# Fitting a nanobody to a Prevotellaceae antitoxin

A methionine on a helix, with charged side chains on either side, sits at the centre of this binding site. The target is a ribbon-helix-helix domain protein from Prevotellaceae, the antitoxin component of a toxin-antitoxin system, and the binder is a 118-residue nanobody. All structures and binding effects described here are computed rather than measured.

Target sequence: MFSQEEIDNYRAAVLAAMLAKEDADGRKVMDEKEAKMVLRGFTDDELSDGMPFNTPEEMADMLLSD

Starting nanobody: QWQLVESGGGLVQAGGSLRLSCTASGFTISTYVSGWYRQTAGNEREWVAFIDRRDDTEYADSVKGRFTISRDNAKNTVYLQMNSLKPEDTAVYYCATLIYRGGGIHSWGQGTPVTVSS

Computed backbone of the complex, before any changes:
Amino acid sequence: MFSQEEIDNYRAAVLAAMLAKEDADGRKVMDEKEAKMVLRGFTDDELSDGMPFNTPEEMADMLLSD
Amino acid sequence: QWQLVESGGGLVQAGGSLRLSCTASGFTISTYVSGWYRQTAGNEREWVAFIDRRDDTEYADSVKGRFTISRDNAKNTVYLQMNSLKPEDTAVYYCATLIYRGGGIHSWGQGTPVTVSS
């Protein structure tokens, strides 16, 4: 099991990965309010279940895709 | 084909009400954050309301207490109930889903115009 601090650090890294995403023209695809809204929709349990298997960048891709 | 279609706009007197609808096809709208934006001529689109996958909502300060966002999952539809409308609410309203597709994050509908006369 992960501590709350570990989960909080992971959330921050996933948010940073979401904010770093760019389209084909090199423009940011979302702003901070939008990224926080997406990430807020996932529980600590949902994120921590993925932590052993996904980097923050991989998790960001999963939360935004299909 | 993934699509969003807005409807429900029109002309209404100040103080009146309208209900906007946004129906998704090709994907399940409840798995994503959805929201409403609005745009006046010569300005950037501004965020109005969001609903997340857990049904938690957020509103821009300018519409709090007057607008309500909701979702009917059986109809794959998001709504914006607009009460106590003001002339300042006049805009084209766009439904959006925050989804990474086609190199971008937003899926937009065509927009539905709302005019609030004084």

Numbering runs sequentially along each chain and follows no antibody scheme. Every swap is made in the binder, and each round builds on and is compared with the best design so far.

## Round 1: E58W/I99Q

Problem: Does E58W/I99Q reduce binding to the target?

Solution: Yes, it is predicted to. The binder's Glu58, in CDR2, lies against target Met37 and forms a salt bridge with target Arg40, while Ile99, in CDR3, only grazes target Leu64. The variant cannot be placed reliably. Losing the charge pair is a plausible cause, though neither swap is tested alone.

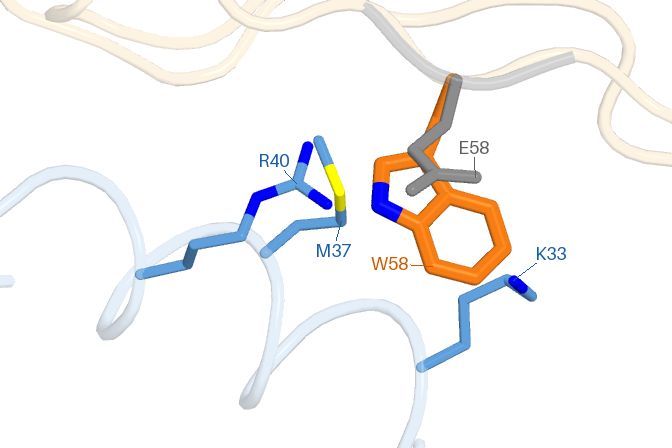
E58W laid onto the earlier design's pose, with the old side chain gray, the new one orange, and target Lys33, Met37 and Arg40 blue. The close-ups each come from a single predicted structure, whose polar contacts are dashed; the description keeps to bonds found in a majority of the models.

## Round 2: L98Y/H106N

Problem: Predict the direction in which L98Y/H106N shifts affinity for the target.

Solution: Downward; predicted affinity drops. In the binder's CDR3, Leu98 rests against target Glu34 and Val38, and His106 hydrogen-bonds to the same glutamate. No dependable pose emerges for the variant. Tyrosine may crowd the helix, or the shorter asparagine may miss the hydrogen bond.

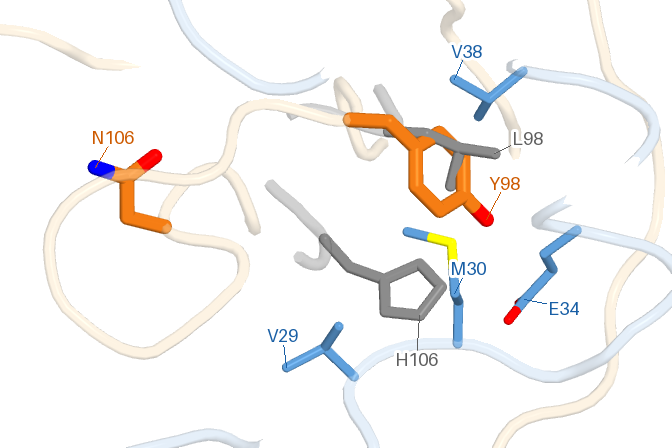
L98Y/H106N with target Val29, Met30, Glu34 and Val38.

## Round 3: R53N

Problem: How would R53N change the interaction with the target?

Solution: It is expected to weaken it. The binder's Arg53, in CDR2, lies along target Gly41 and Phe42, hydrogen-bonds to that glycine's backbone and pairs with target Glu46. The variant's placement is uncertain, but a short, neutral asparagine probably cannot replace arginine's reach and charge.

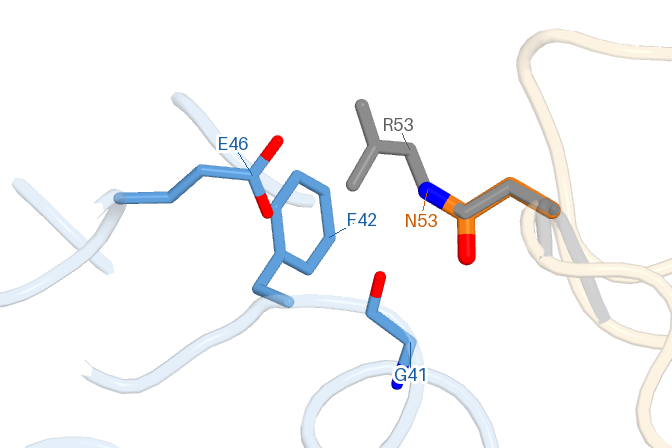
R53N laid onto the earlier pose, with target Gly41, Phe42 and Glu46.

## Round 4: V33Y/Y100E

Problem: Evaluate V33Y/Y100E: better binder, worse binder, or equivalent?

Solution: A far worse binder, by prediction. The binder's Val33, in CDR1, nestles against target Met37 and Val38. Its Tyr100, in CDR3, contacts target Lys21 and Leu64 and shares a backbone hydrogen bond with the latter. The new contacts cannot be modelled with confidence. A ring may be too large at position 33, and a carboxylate may be unwelcome beside the target's leucine.

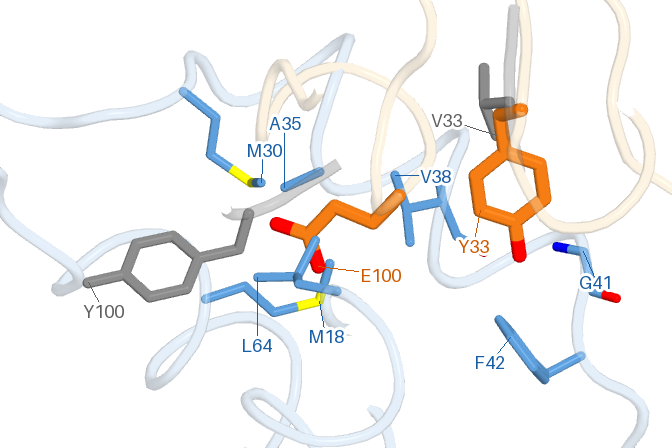
V33Y/Y100E laid onto the earlier pose, with target residues including Met30, Val38, Phe42 and Leu64.

## Round 5: V33M/E58W

Problem: Does V33M/E58W reduce binding to the target?

Solution: Yes, predicted binding falls. Methionine keeps binder position 33 hydrophobic but lengthens the side chain facing target Met37 and Val38. Tryptophan again removes the charge that pairs with target Arg40. Either could be responsible, and there is no trustworthy pose to help decide.

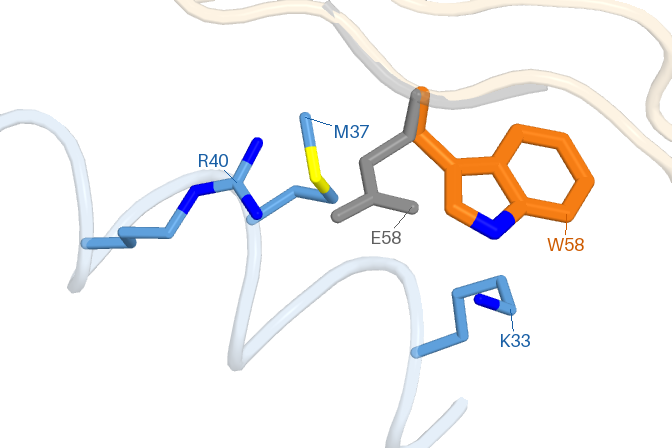
E58W laid onto the earlier pose, with target Lys33, Met37 and Arg40.

## Round 6: Y32H

Problem: Predict the direction in which Y32H shifts affinity.

Solution: Upward; predicted affinity rises sharply, and Y32H is carried forward. The binder's Tyr32, in CDR1, leans on Asp66, the last residue of the target chain. Histidine only skims target Leu64, Ser65 and Asp66. Elsewhere, the backbone of binder Thr57 gains a hydrogen bond to target Arg40, while binder Glu58 loses its packing against that arginine. A smaller ring may suit the chain end better, but the contacts do not explain so large a gain.

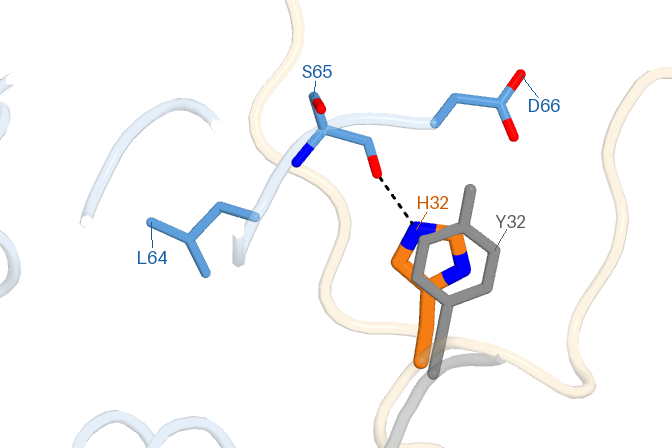
Y32H with target Leu64, Ser65 and Asp66.

## Round 7: H32R/D56V

Problem: How would H32R/D56V change the interaction?

Solution: It is predicted to weaken it. The binder's Arg32 replaces histidine's light touch with a salt bridge to target Asp66 and a hydrogen bond to the backbone of target Ser65. In CDR2, Val56 settles against target Arg40, which the aspartate only brushes, but binder Thr57 loses its bond to that arginine. Added contacts do not guarantee a gain, perhaps because ordering and desolvating a flexible side chain has a cost.

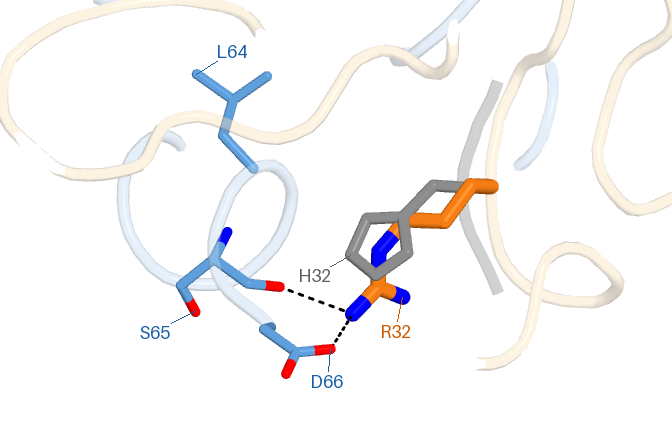
H32R with target Leu64, Ser65 and Asp66.

## Round 8: D52N/I105L

Problem: Evaluate D52N/I105L: better binder, worse binder, or equivalent?

Solution: A better binder in the prediction, so both swaps join Y32H. At CDR2 position 52, a salt bridge with target Arg40 gives way to packing against target Met37 and a hydrogen bond to its backbone. An amide can donate such a bond, whereas a carboxylate cannot. Binder Asp56 now pairs with the arginine, and the bond from binder Thr57 disappears.

In CDR3, Leu105 keeps isoleucine's contacts with target Val29 and Met30 but leaves target Leu64, and binder Gly103 gains a backbone hydrogen bond with target Ala24. The credit belongs to the pair, since neither swap is isolated.

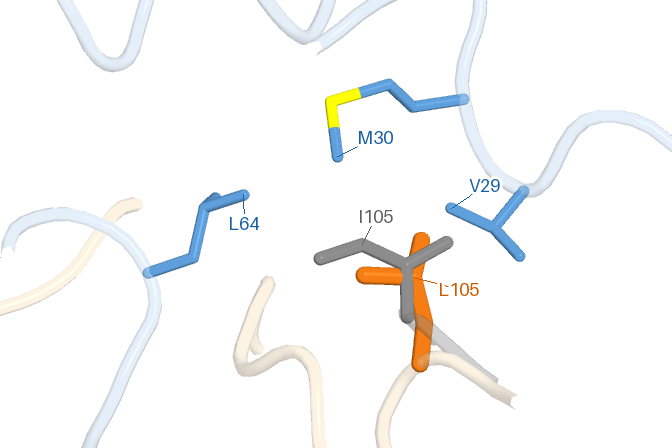
I105L with target Val29, Met30 and Leu64.

## Round 9: R54K/L105N

Problem: Does R54K/L105N reduce binding to the target?

Solution: Yes, computed binding declines. The binder's Lys54, in CDR2, keeps arginine's contact with target Gly41 and adds a salt bridge to target Glu46. Binder Asn105, however, leaves target Val29 and Met30 and scarcely reaches target Asp23. Although binder His106 picks up contacts with the vacated patch, losing leucine's hydrophobic cover may outweigh these gains.

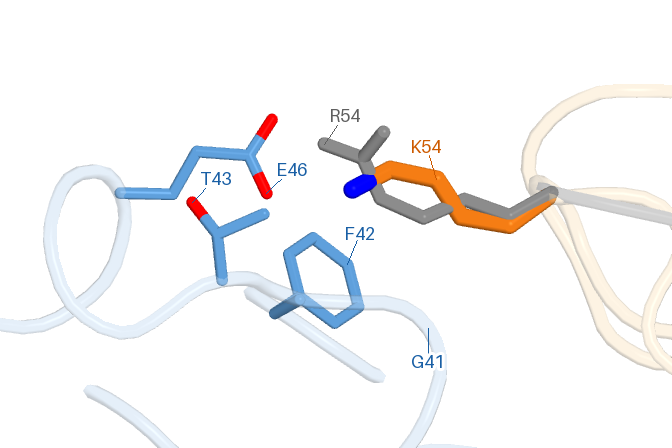
R54K with target Gly41, Phe42, Thr43 and Glu46.

## Round 10: E58W/G103F

Problem: Predict the direction in which E58W/G103F shifts affinity.

Solution: Downward; predicted affinity drops steeply. Binder Glu58 again gives up its salt bridge with target Arg40. Binder Gly103, whose backbone bonds to target Ala24, takes on a large ring that may restrict the shape of CDR3. With no reliable pose for the variant, both explanations remain inferences.

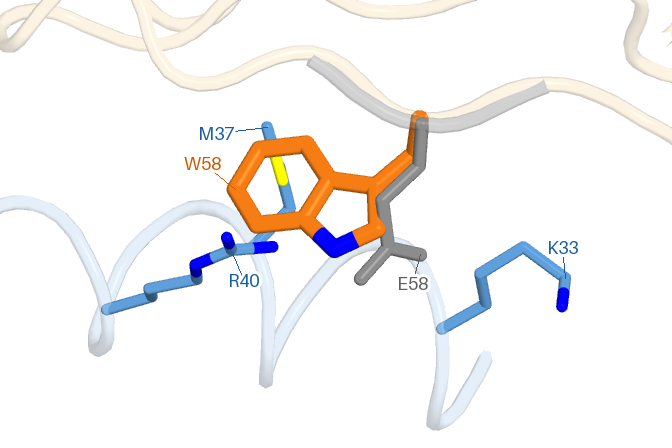
E58W laid onto the earlier pose, with target Lys33, Met37 and Arg40.

## Round 11: D56Q

Problem: How would D56Q change the interaction?

Solution: It likely wouldn't change it, according to the prediction, and the aspartate stays. The binder's Gln56 still lies against target Arg40 but forms no salt bridge. The charge here seems dispensable, possibly because binder Glu58 still offers the arginine an acidic partner.

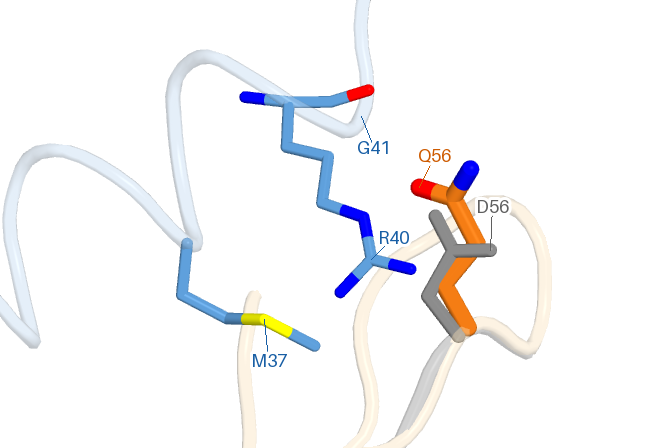
D56Q with target Met37, Arg40 and Gly41.

## Round 12: F50H/I51L

Problem: Evaluate F50H/I51L: better binder, worse binder, or equivalent?

Solution: A much worse binder, as modelled. In CDR2, Phe50 spreads across target Lys33, Glu34 and Met37, while Ile51 hardly meets that methionine. The variant finds no convincing pose. Trading a broad hydrophobic ring for a smaller polar one is the likelier cause, though I51L could also disturb the nanobody's own packing.

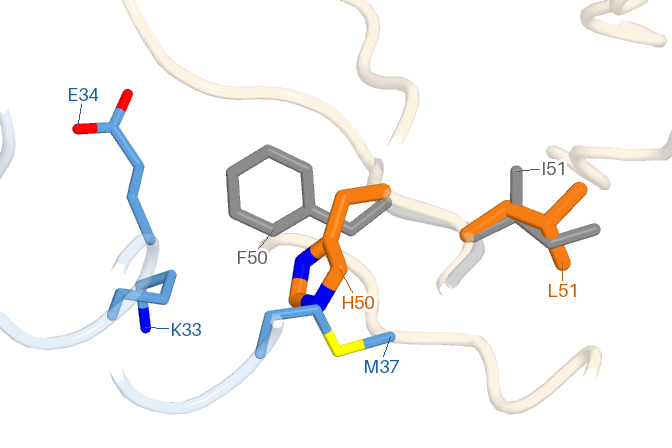
F50H/I51L laid onto the earlier pose, with target Lys33, Glu34 and Met37.

## Round 13: R54Y

Problem: Does R54Y reduce binding to the target?

Solution: Yes, the predicted loss is large. The binder's Tyr54 keeps the contact with target Gly41 and even hydrogen-bonds to target Glu46. Yet binder Asn52 loses its hydrogen bond to target Met37, and binder Asp56 and Glu58 lose their packing against target Arg40 and Met37, respectively. The rigid ring may be accommodated at the expense of the rest of CDR2.

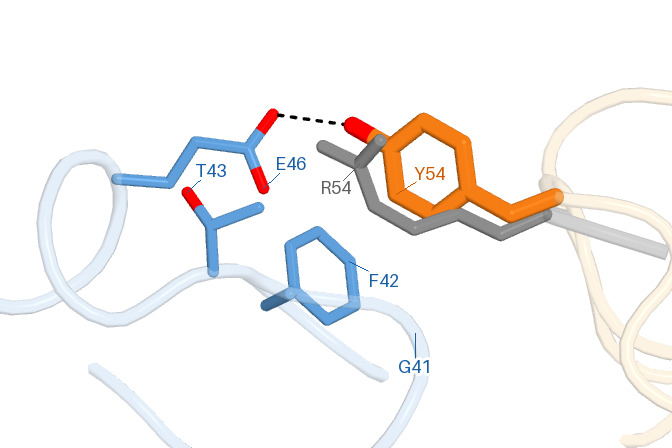
R54Y with target Gly41, Phe42, Thr43 and Glu46.

## Round 14: L98K/G104D

Problem: Predict the direction in which L98K/G104D shifts affinity.

Solution: Downward; computed affinity falls a long way. The binder's Lys98 keeps leucine's contact with target Glu34 and adds a salt bridge to it. Binder Asp104 puts a negative charge near target Asp23, where glycine has none. Meanwhile, binder Tyr100 loses contacts with target Glu22 and Val29, and binder Gly103 loses its bond to target Ala24. One or both swaps probably unsettle CDR3.

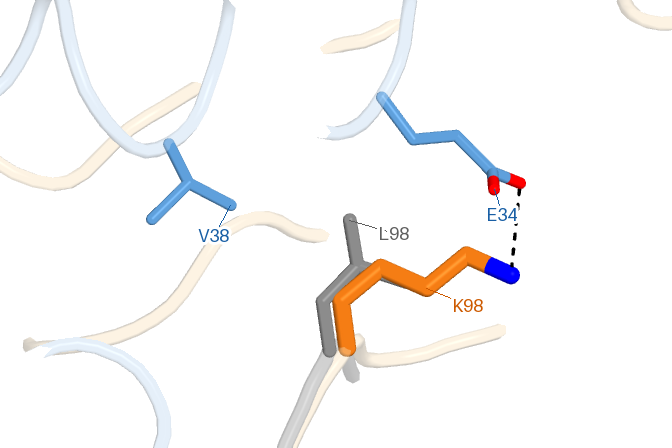
L98K with target Glu34 and Val38.

## Round 15: R54E

Problem: How would R54E change the interaction?

Solution: It is expected to weaken it. The binder's Glu54 touches target Gly41 just as arginine does, so direct contacts do not explain the loss. Charge reversal may, since target Glu46 is nearby and the target is acidic overall.

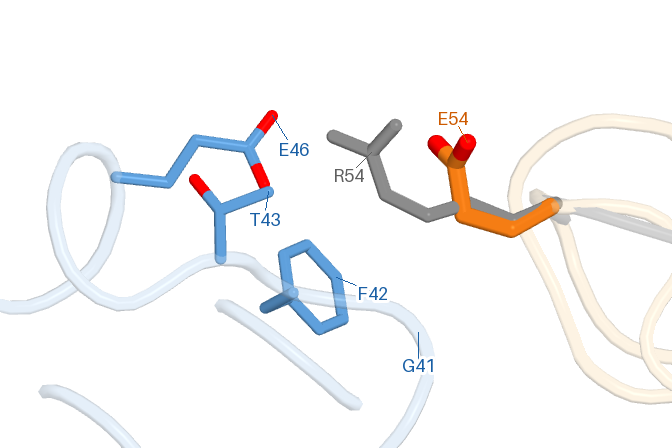
R54E with target Gly41, Phe42, Thr43 and Glu46.

## Round 16: F27H

Problem: Evaluate F27H: better binder, worse binder, or equivalent?

Solution: About equivalent in the prediction, so the swap is not kept. At binder position 27, in CDR1, both rings make only glancing contact with target Asp66. This spot on the rim appears to accept either.

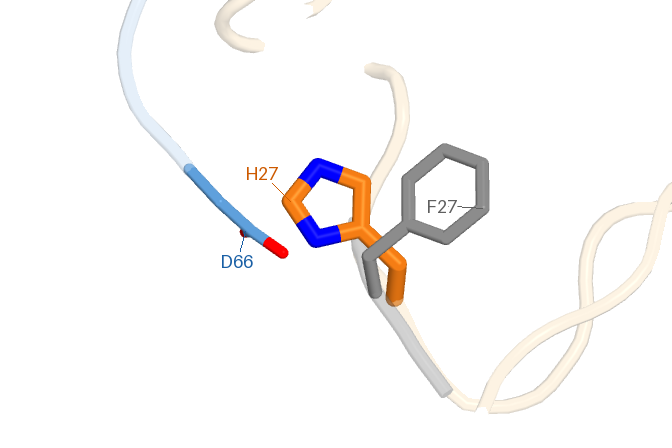
F27H with target Asp66.

## Round 17: T31R/Y100L

Problem: Does T31R/Y100L reduce binding to the target?

Solution: No, predicted binding increases, and both swaps are carried forward. The binder's Thr31, in CDR1, has no steady contact, whereas Arg31 just reaches target Asp66. Binder Leu100 retains tyrosine's contacts with target Lys21, Val29 and Leu64, including the backbone bond to the last. The hydrogen bond to target Glu22 goes, as does that between binder Gly103 and target Ala24.

The contacts alone do not account for the gain. Leucine may fit more easily, or the added positive charge may suit the acidic chain end.

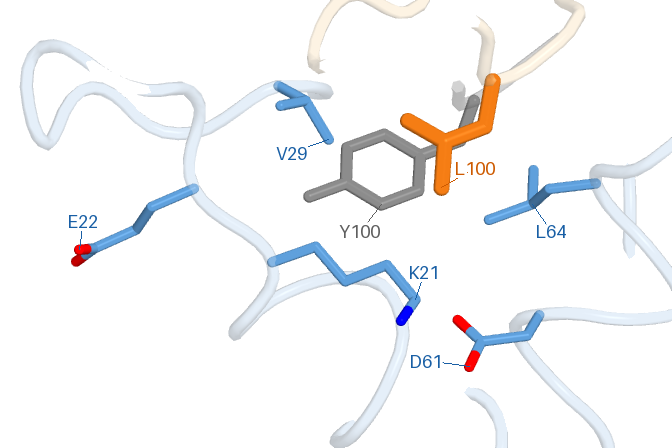
Y100L with target Lys21, Glu22, Val29, Asp61 and Leu64.

## Round 18: F27S/R54H

Problem: Predict the direction in which F27S/R54H shifts affinity.

Solution: Downward; affinity is predicted to drop. The binder's Ser27 turns a faint contact with target Asp66 into a hydrogen bond. Binder His54 stays against target Gly41 and bonds to its backbone, but lacks arginine's contact with target Thr43. The new bonds may not repay the loss of arginine's length and charge, or of any support phenylalanine gives CDR1.

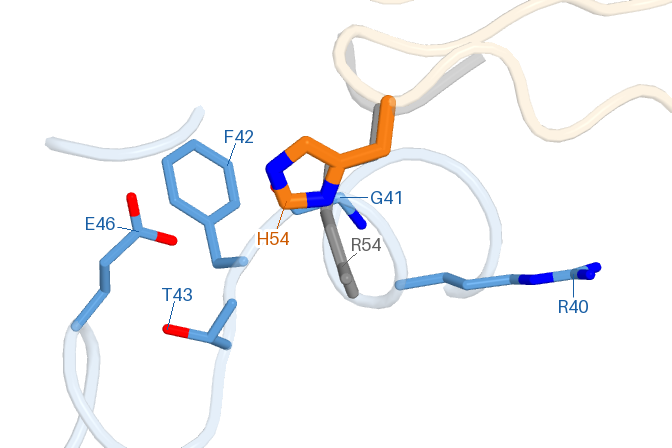
R54H with target Arg40, Gly41, Phe42, Thr43 and Glu46.

## Round 19: V33I

Problem: How would V33I change the interaction?

Solution: It is predicted to weaken it greatly. The binder's Ile33 meets target Met37 and Val38 just as valine does, so the contacts offer no explanation. The space may be too tight for even an extra carbon, which would fit the losses in the variants carrying tyrosine or methionine here.

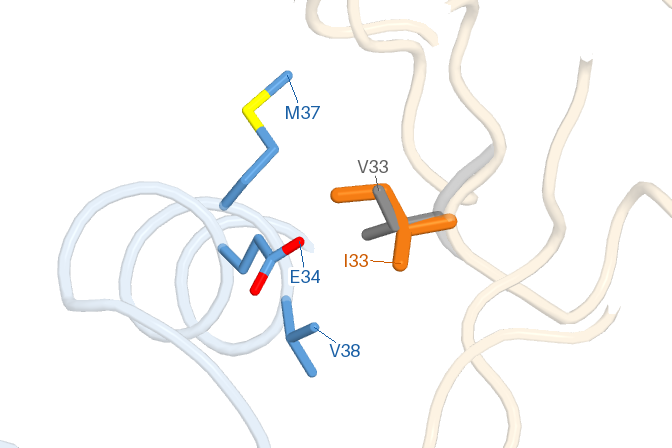
V33I with target Glu34, Met37 and Val38.

## The resulting design

The best design overall comes from round 17 and carries T31R/Y32H/D52N/Y100L/I105L. It is predicted to bind far better than the start, and its interface is modelled with confidence.

Final sequence: QWQLVESGGGLVQAGGSLRLSCTASGFTISRHVSGWYRQTAGNEREWVAFINRRDDTEYADSVKGRFTISRDNAKNTVYLQMNSLKPEDTAVYYCATLILRGGGLHSWGQGTPVTVSS

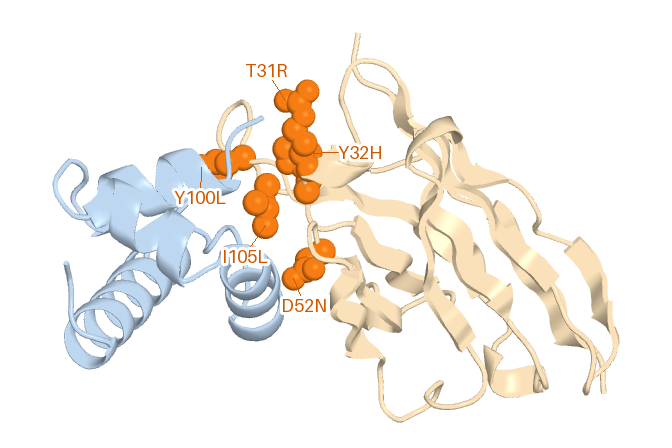
The whole final complex, with the target pale blue, the binder pale orange and the side chains that differ from the start as orange spheres.

## What this target wants from a binder

Along the target helix from Lys33 to Val38, the predictions favor closely fitted hydrophobic side chains: the binder's small Val33, aromatic Phe50 and aliphatic Leu98. Only the valine is tested alone. Binder Tyr37 and His106 hydrogen-bond to target Glu34, and binder Trp47 covers target Lys33, though the tyrosine and tryptophan are never varied.

From target Met37 to Glu46, they favor a polar CDR2, with arginines at binder positions 53 and 54 and an acid at 58 facing target Arg40. Binder Asn52 arrives as part of a favorable pair, and position 56 accepts aspartate or glutamine.

Near target Val29, Met30 and Leu64, the favored design has leucines at binder positions 100 and 105 and keeps glycines at 103 and 104, all on evidence from paired swaps. At the target's chain end, histidine is clearly preferred to tyrosine at binder position 32, and in the final model it hydrogen-bonds to target Asp66.

The predictions argue against enlarging binder position 33, putting asparagine at 53, or placing tyrosine or glutamate at 54. Every variant with tryptophan at 58 also fares worse. Finally, they give little reason to chase a new salt bridge or hydrogen bond when it comes at the cost of neighbouring contacts.